# Side-chain replacements in a minibinder against Autophagy-related protein 8

The target was Autophagy-related protein 8.

Target sequence: MRSQFKDDFSFEKRKTESQRIREKYPDRIPVICEKVDKSDIAAIDKKKYLVPSDLTVGQFVYVIRKRIKLSPEKAIFIFIDEILPPTAALMSTIYEEHKSEDGFLYITYSGENTFGTVFPF

Starting binder sequence: NLSKIEQLKLFFKVFEFMEEQEEEMKEAGIEGKGFKEFLRAKKAVEKVLDKLVEEVFGKDENQ

Folding the sequences together gives this model.
């Protein structure tokens, strides 16, 4: 899936920005959070988050749900490298394992448990 | 005094505990006035948690 943030900003600008964030806020991780293109779920109004490193994935999902005002009965799924991360994992652990070369952790969300899958039939 | 981030983490722990207790109460068939008061208290905790989330993540500090 293409990232709108990567389309809007050059690699050099993104790397410089992530380095600035990590230097100024060493206890936070820089995250880009974007909707999967085809999902009906609401688009988030803010993509860049400075996430306290010892929040869990599940706690960050709570934050996303509130930003998009998702009704309690509706599901949301979070993908990192097209994989559903464990909800109990620390965001710092996910960051070190999955950060992009530009220093941002890229997260996508969907109302569906299938990331970008299209069946030809 | 706890920082806003420390308060946020504390309220996440409280809210998650209350969600677990709610499920245990439902599985045990616990109902009635006491359960409704518990749900009211959980709602109050959620309101504080939502305020802390907005304070930690709602400012446009990156820009």
């Amino acid at each position: 899936m293409r990232s709108q943030f990567k389309d809007d900003f050059s690699f050099e600008k993104r790397k410089t920005e992530s380095q600035r964030i990590r230097e100024k806020y060493p206890d936070r991780i820089p995250v880009i959070c974007e909707k999967v293109d085809k999902s009906d779920i609401a688009a988030i109004d803010k993509k860049k988050y400075l996430v306290p490193s010892d929040l869990t994935v599940g706690q960050f999902v709570y934050v996303i749900r509130k930003r998009i005002k998702l009704s309690p009965e509706k599901a949301i799924f979070i993908f990192i490298d097209e994989i559903l991360p464990p909800t109990a994992a620390l965001m710092s652990t996910i960051y070190e394992e999955h950060k992009s070369e530009d220093g941002f952790l890229y997260i996508t969300y969907s109302g569906e448990n299938t990331f970008g899958t299209v069946f030809p039939f | 005094n706890l920082s806003k981030i420390e308060q946020l983490k504390l309220f996440f722990k409280v809210f998650e505990f209350m969600e677990e207790q709610e499920e245990e109460m439902k599985e045990a068939g616990i109902e009635g006035k006491g359960f409704k008061e518990f749900l009211r208290a959980k709602k109050a905790v959620e309101k504080v948690l939502d305020k802390l989330v907005e304070e930690v993540f709602g400012k446009d500090e990156n820009q």

Nothing was measured in a laboratory: every structure was computed, and each effect was judged by how a prediction model scored the interface.

## Met18Phe, Glu27Ala and Glu54Gln

The first candidate ranked about level with the starting design, which remained the running best. Binder positions 18 and 27 had no lasting contact with the target before or after replacement. In the binder's second helix, neutral Gln54 gave up the salt bridge from Glu54 to target Arg67, suggesting that this charge pair was dispensable.

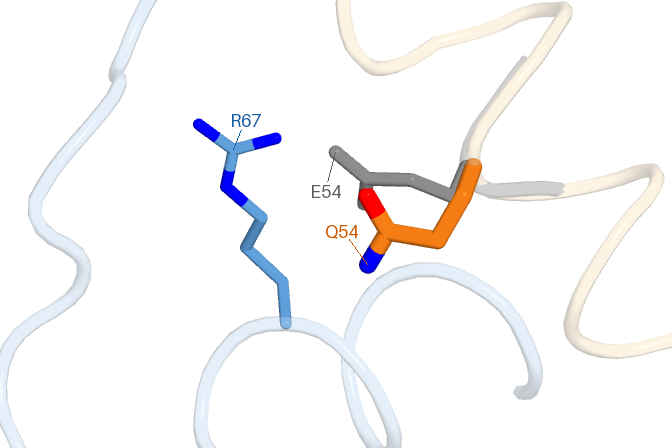
Glu54Gln is shown with target Arg67, the old side chain in gray, the new one in orange and the target residue in blue. Only one of the repeated predictions is pictured each time, with dashes for its possible hydrogen bonds; some don't hold up in repeat predictions, and the text doesn't count them.

## Ile5Leu, Glu16Arg and Asp50Asn

These replacements were predicted to weaken binding greatly. In the binder's first helix, Leu5 still rested on target Pro52, but Arg16 lost the hydrogen bond to target Gln59. In the second helix, Asn50 kept the hydrogen bond to target Tyr62 and the packing against target Lys66, but lacked the charge for a salt bridge. Either polar loss could have contributed.

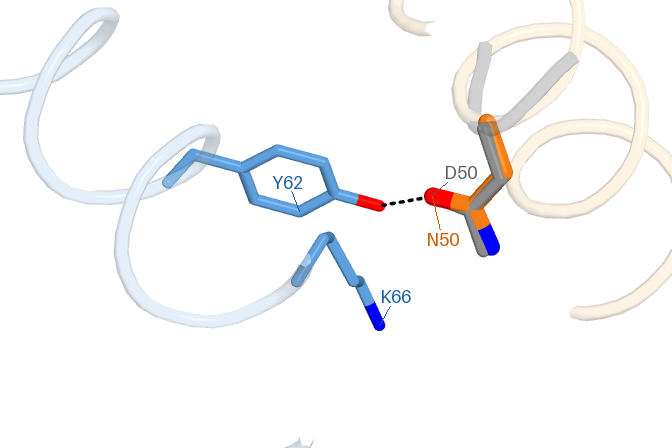
Asp50Asn is shown with target Tyr62 and Lys66.

## Phe15Tyr, Leu49Phe and Phe57Tyr

This candidate ranked far worse than the running best. Binder Phe15 and Leu49 had both leaned on target Tyr62, while binder Phe57 had nestled among target Val51, Pro52, Leu55 and Val63. The altered binder could not be placed reliably, so its contacts were unknown. Extra bulk, or a hydroxyl in nonpolar surroundings, may have spoiled the fit.

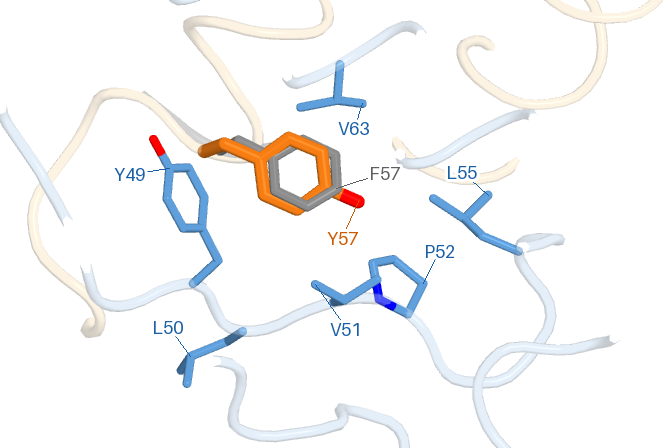
Phe57Tyr is shown with target Tyr49, Leu50, Val51, Pro52, Leu55 and Val63.

## Ile5Leu, Phe15Val, Val53Ile and Asn62Phe

The resulting binder was predicted to bind worse. Its Leu5 and Ile53 preserved their predecessors' packing, and Phe62, near its C-terminus, reached a patch including target Ile21, Leu50 and Phe104. However, the short Val15 no longer reached target Tyr62, and binder Glu46 lost its salt bridge to target Lys66. The added packing apparently did not compensate.

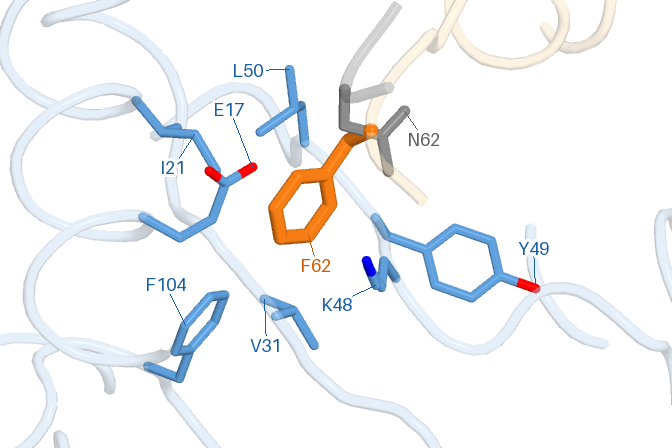
Asn62Phe is shown with target residues including Ile21, Lys48, Leu50 and Phe104.

## Glu46Trp, Leu49Met, Gly58Glu and Lys59Ala

By the score, this combination was far inferior. Binder Trp46 exchanged a salt bridge for packing on target Tyr62, Arg65, Lys66 and Pro72, plus a backbone hydrogen bond. Meanwhile, binder positions 49, 50 and 53 lost their contacts with target Tyr62, and binder Glu16 its bond to target Gln59. The new Glu58 and Ala59 found no stable partner. The rearrangement around target Tyr62 plausibly cost more than the large ring supplied.

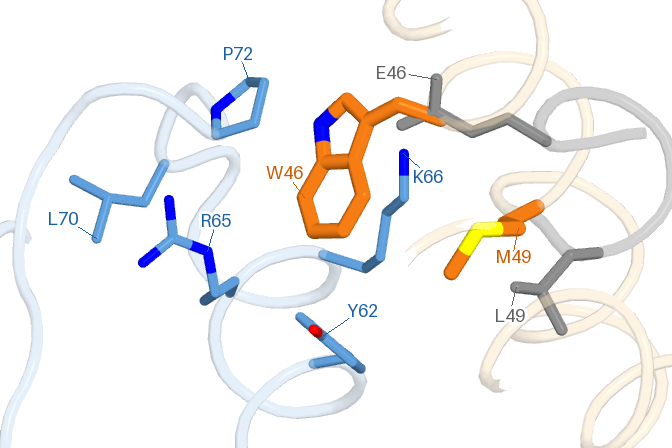
Glu46Trp and Leu49Met are shown with target Tyr62, Arg65, Lys66 and Pro72.

## Phe12Tyr, Glu16Leu, Val56Gln and Asn62Phe

Together these were predicted to diminish binding sharply. Binder Tyr12 hydrogen-bonded to the backbone of target Gly58 but left target Leu55, on which binder Phe12 had rested. Nonpolar Leu16 could not keep the hydrogen bond to target Gln59, and binder Gln56 made no persistent contact. Binder Phe62 again lay against target Ile21 and Leu50, without rescuing the candidate.

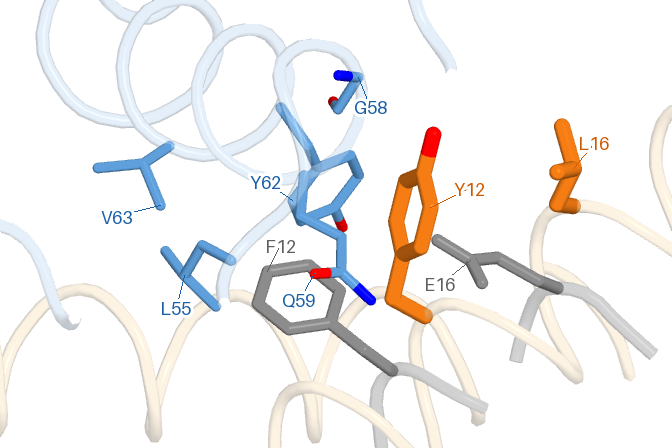
Phe12Tyr and Glu16Leu are shown with target Leu55, Gly58, Gln59 and Tyr62.

## Asp50Thr, Glu54Thr, Phe57Leu and Asn62Asp

This set ranked much worse. The threonines removed the salt bridges to target Lys66 and Arg67, and binder Thr50 only grazed target Tyr62. The smaller Leu57 retained some packing but lost target Leu55 and a backbone hydrogen bond to target Lys46. A new hydrogen bond from binder Asp62 to target Tyr25 seemed a poor exchange.

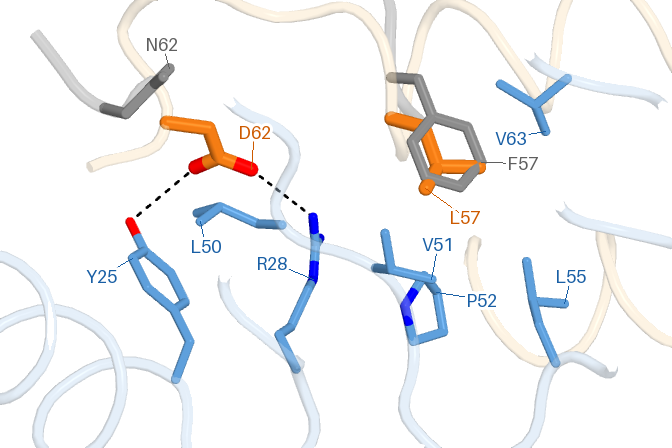
Phe57Leu and Asn62Asp are shown with target residues including Tyr25, Val51, Pro52, Leu55 and Val63.

## Leu49Val, Val56Asp, Glu61Trp and Asn62Ser

Predicted binding was essentially unchanged, and the replacements were not kept. Binder Val49 still touched target Tyr62, binder Asp56 paired with target Arg28, and binder Trp61 gained packing on target Leu50 and a backbone hydrogen bond to target Arg20. Binder Ser62 stayed peripheral. These gains may have been offset as binder Val53 lost target Tyr62 and binder Phe57 traded target Leu55 for target Phe60.

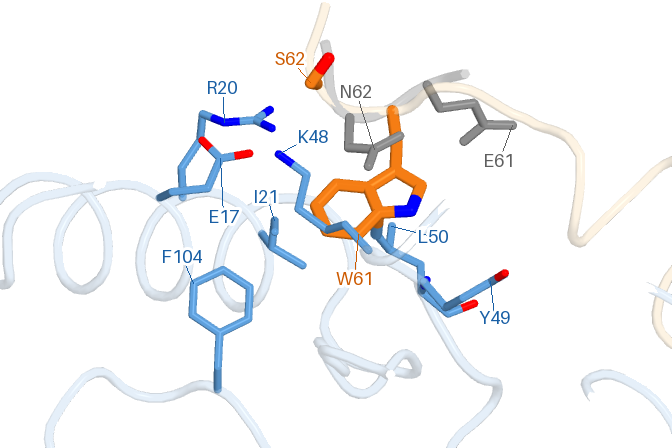
Glu61Trp and Asn62Ser are shown with target residues including Arg20, Lys48 and Leu50.

## Ile5Ser, Glu46Asp and Glu61Asp

This candidate was predicted to bind far worse. Binder Asp46 kept the salt bridge to target Lys66 and binder Asp61 remained marginal, but small, polar Ser5 merely brushed target Pro52. Binder Asp50 and Val53 also let go of target Tyr62. Poorer coverage of the proline and tyrosine rings was a possible cause.

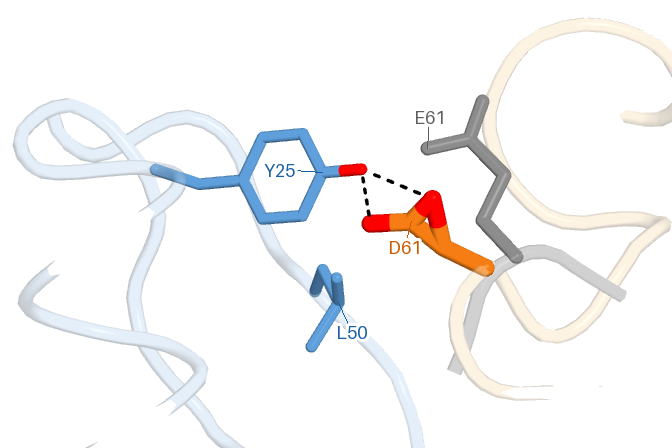
Glu61Asp is shown with target Tyr25 and Leu50.

## Lys9Arg, Glu46Asp and Asp50Lys

The combination was inferior to the running best by the score. Binder Arg9 conserved the salt bridge to target Asp54, and binder Asp46 kept its own to target Lys66 while adding hydrogen bonds to target Tyr62. Reversing the charge at binder position 50 removed its hydrogen bond and salt bridge and set a lysine against target Lys66, probably an unfavorable pairing.

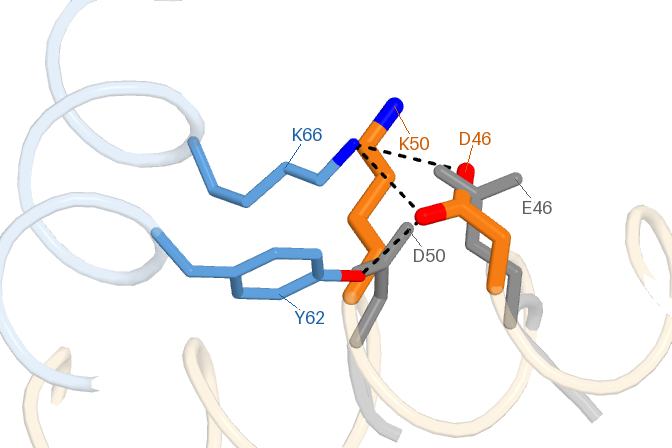
Asp50Lys and Glu46Asp are shown with target Tyr62 and Lys66.

## Ile5Val, Glu16Ser, Leu49Tyr and Asp50Val

These replacements were predicted to weaken binding severely. No dependable arrangement of the complex emerged, so new contacts could not explain the result. The binder had given up the carboxylates that engaged target Gln59 from position 16 and target Tyr62 and Lys66 from position 50, which may have left it poorly anchored.

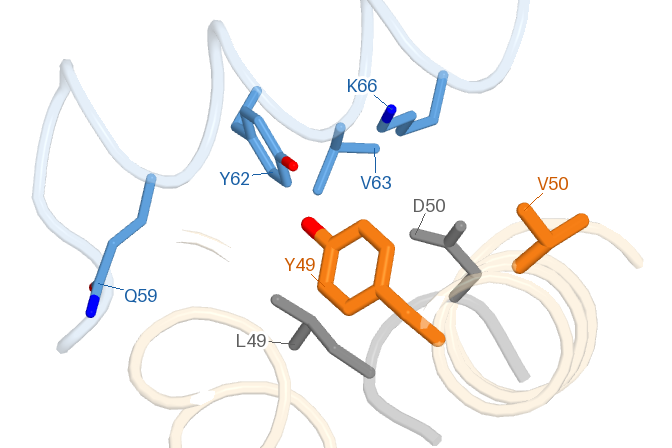
Leu49Tyr and Asp50Val are shown with target Gln59, Tyr62, Val63 and Lys66.

## Met18Tyr, Lys26Arg, Phe38Val and Gly58Asp

This candidate was predicted to bind better and became the running best, carrying all four replacements forward. Binder Gly58 had only skimmed target Arg67, whereas Asp58 formed a salt bridge with it. Binder Asp60 also paired with target Arg28, although binder Phe57 lost contact with target Leu55. Improved charge matching was a plausible explanation, but binder positions 18, 26 and 38, which had no regular target contact before or after, could have contributed indirectly.

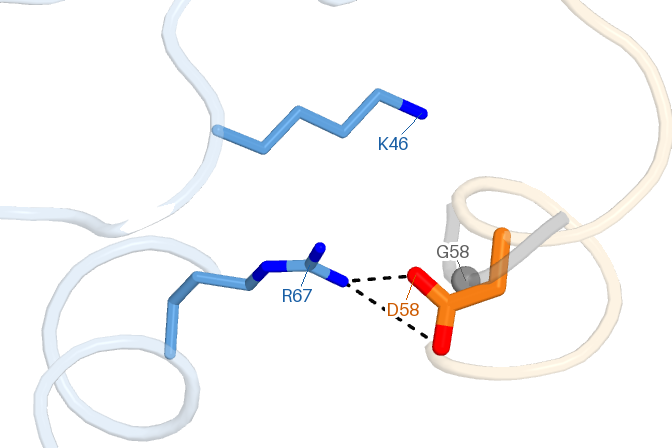
Gly58Asp is shown with target Lys46 and Arg67.

## Asp50Thr, Phe57Ile and Asn62Asp

Against the new running best, this set ranked far worse. Binder Thr50 again failed to reproduce the aspartate's bonds to target Tyr62 and Lys66. Branched Ile57 touched target Tyr49 and Val63 but lost target Val51, Pro52 and Lys46, and binder Asp62 had no settled partner. Because binder positions 50 and 57 again changed together, their costs could not be separated.

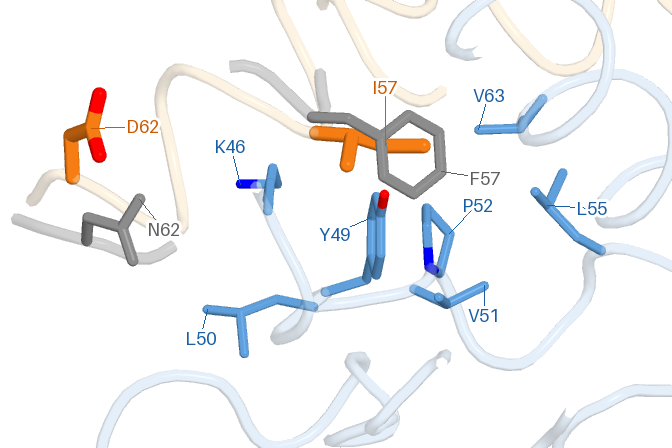
Phe57Ile and Asn62Asp are shown with target residues including Lys46, Tyr49, Val51, Pro52 and Val63.

## Ile5Asp, Leu49Val, Asp50Tyr and Glu61Phe

These changes were predicted to diminish binding greatly. Binder Asp5 gained a salt bridge to target Arg28, and binder Val49 stayed on target Tyr62. Binder Tyr50 and Phe61 lay against target Lys66 and Lys46, respectively, but lacked the salt bridges of the acids they replaced. The hydrogen bond from binder position 50 to target Tyr62 also vanished. Packing against these lysines seemed no substitute for matching their charge.

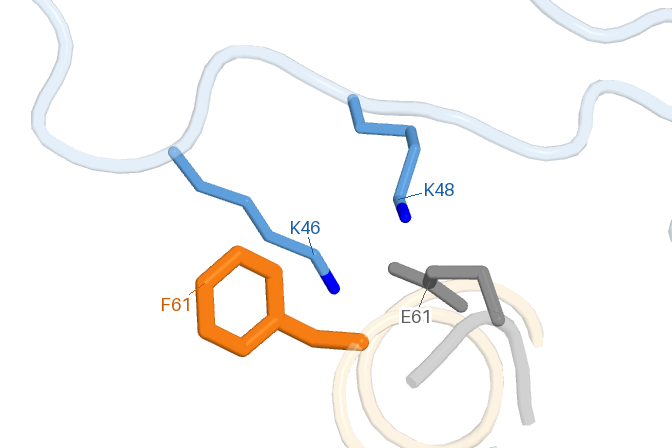
Glu61Phe is shown with target Lys46 and Lys48, with the old binder superimposed on the new pose.

## Phe15Leu, Asn62Ala and Gln63Tyr

This candidate was far inferior by the score. Binder Leu15 still met target Tyr62, binder Ala62 made no lasting contact, and the terminal Tyr63 settled on target Ile21, Lys48 and Leu50. Binder Glu46 lost its salt bridge to target Lys66, as it had in the candidate containing Phe15Val. The contacts did not readily explain so large a decline.

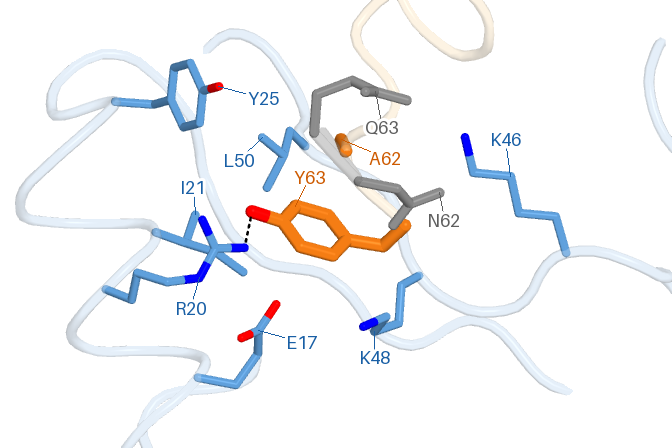
Gln63Tyr and Asn62Ala are shown with target residues including Ile21, Lys48 and Leu50, with the old binder superimposed on the new pose.

## Lys13Arg, Glu54Arg and Asp60Pro

These replacements were predicted to boost binding, and all were kept. Binder positions 13 and 54 had no stable target contact in either the running best or the candidate. Binder Pro60 traded the salt bridge to target Arg28 for packing on target Tyr25. Proline sits well against aromatic rings and restricts the backbone, and either property might have helped, although its contribution was not isolated.

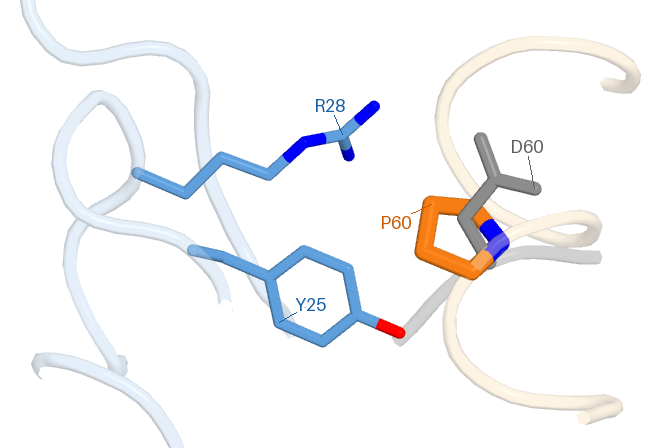
Asp60Pro is shown with target Tyr25 and Arg28.

## The final design and what the target favored

The last candidate was the overall best. It ranked better than the start, had a confidently predicted interface, and carried Lys13Arg, Met18Tyr, Lys26Arg, Phe38Val, Glu54Arg, Gly58Asp and Asp60Pro.

Final binder sequence: NLSKIEQLKLFFRVFEFYEEQEEEMREAGIEGKGFKEVLRAKKAVEKVLDKLVREVFDKPENQ

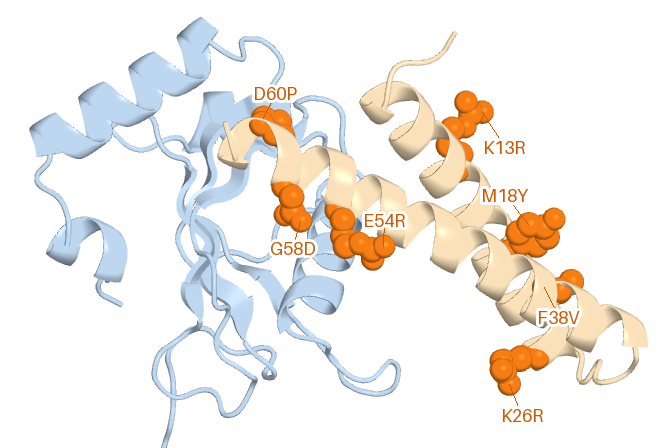
The whole final complex is shown with the target in pale blue, the binder in pale orange and the side chains that differ from the start as orange spheres.

The predictions favored a hydrophobic center, although replacements always came in groups and each positional preference was therefore an inference. Binder Phe57 ended among target Tyr49, Val51, Pro52, Leu55, Phe60 and Val63. The binder's aromatic Phe12 and Phe15 and aliphatic Leu49 and Val53 gathered around target Tyr62, while its Ile5 and Val56 covered target Pro52 and its Pro60 met target Tyr25.

Around this center, they favored matched polar groups on the binder: a base at position 9 for target Asp54, glutamate at 16 for target Gln59, acids at 46 and 50 for target Lys66, and aspartate at 58 for target Arg67. Binder Asp50 also hydrogen-bonded to target Tyr62.

The predictions argued against replacing binder Asp50 or Phe57, since every candidate that did so ranked worse, as did those altering binder Ile5, Phe15, Glu16 or Glu46. They also gave no reward for adding aromatic packing at the binder's C-terminus while established contacts were being lost.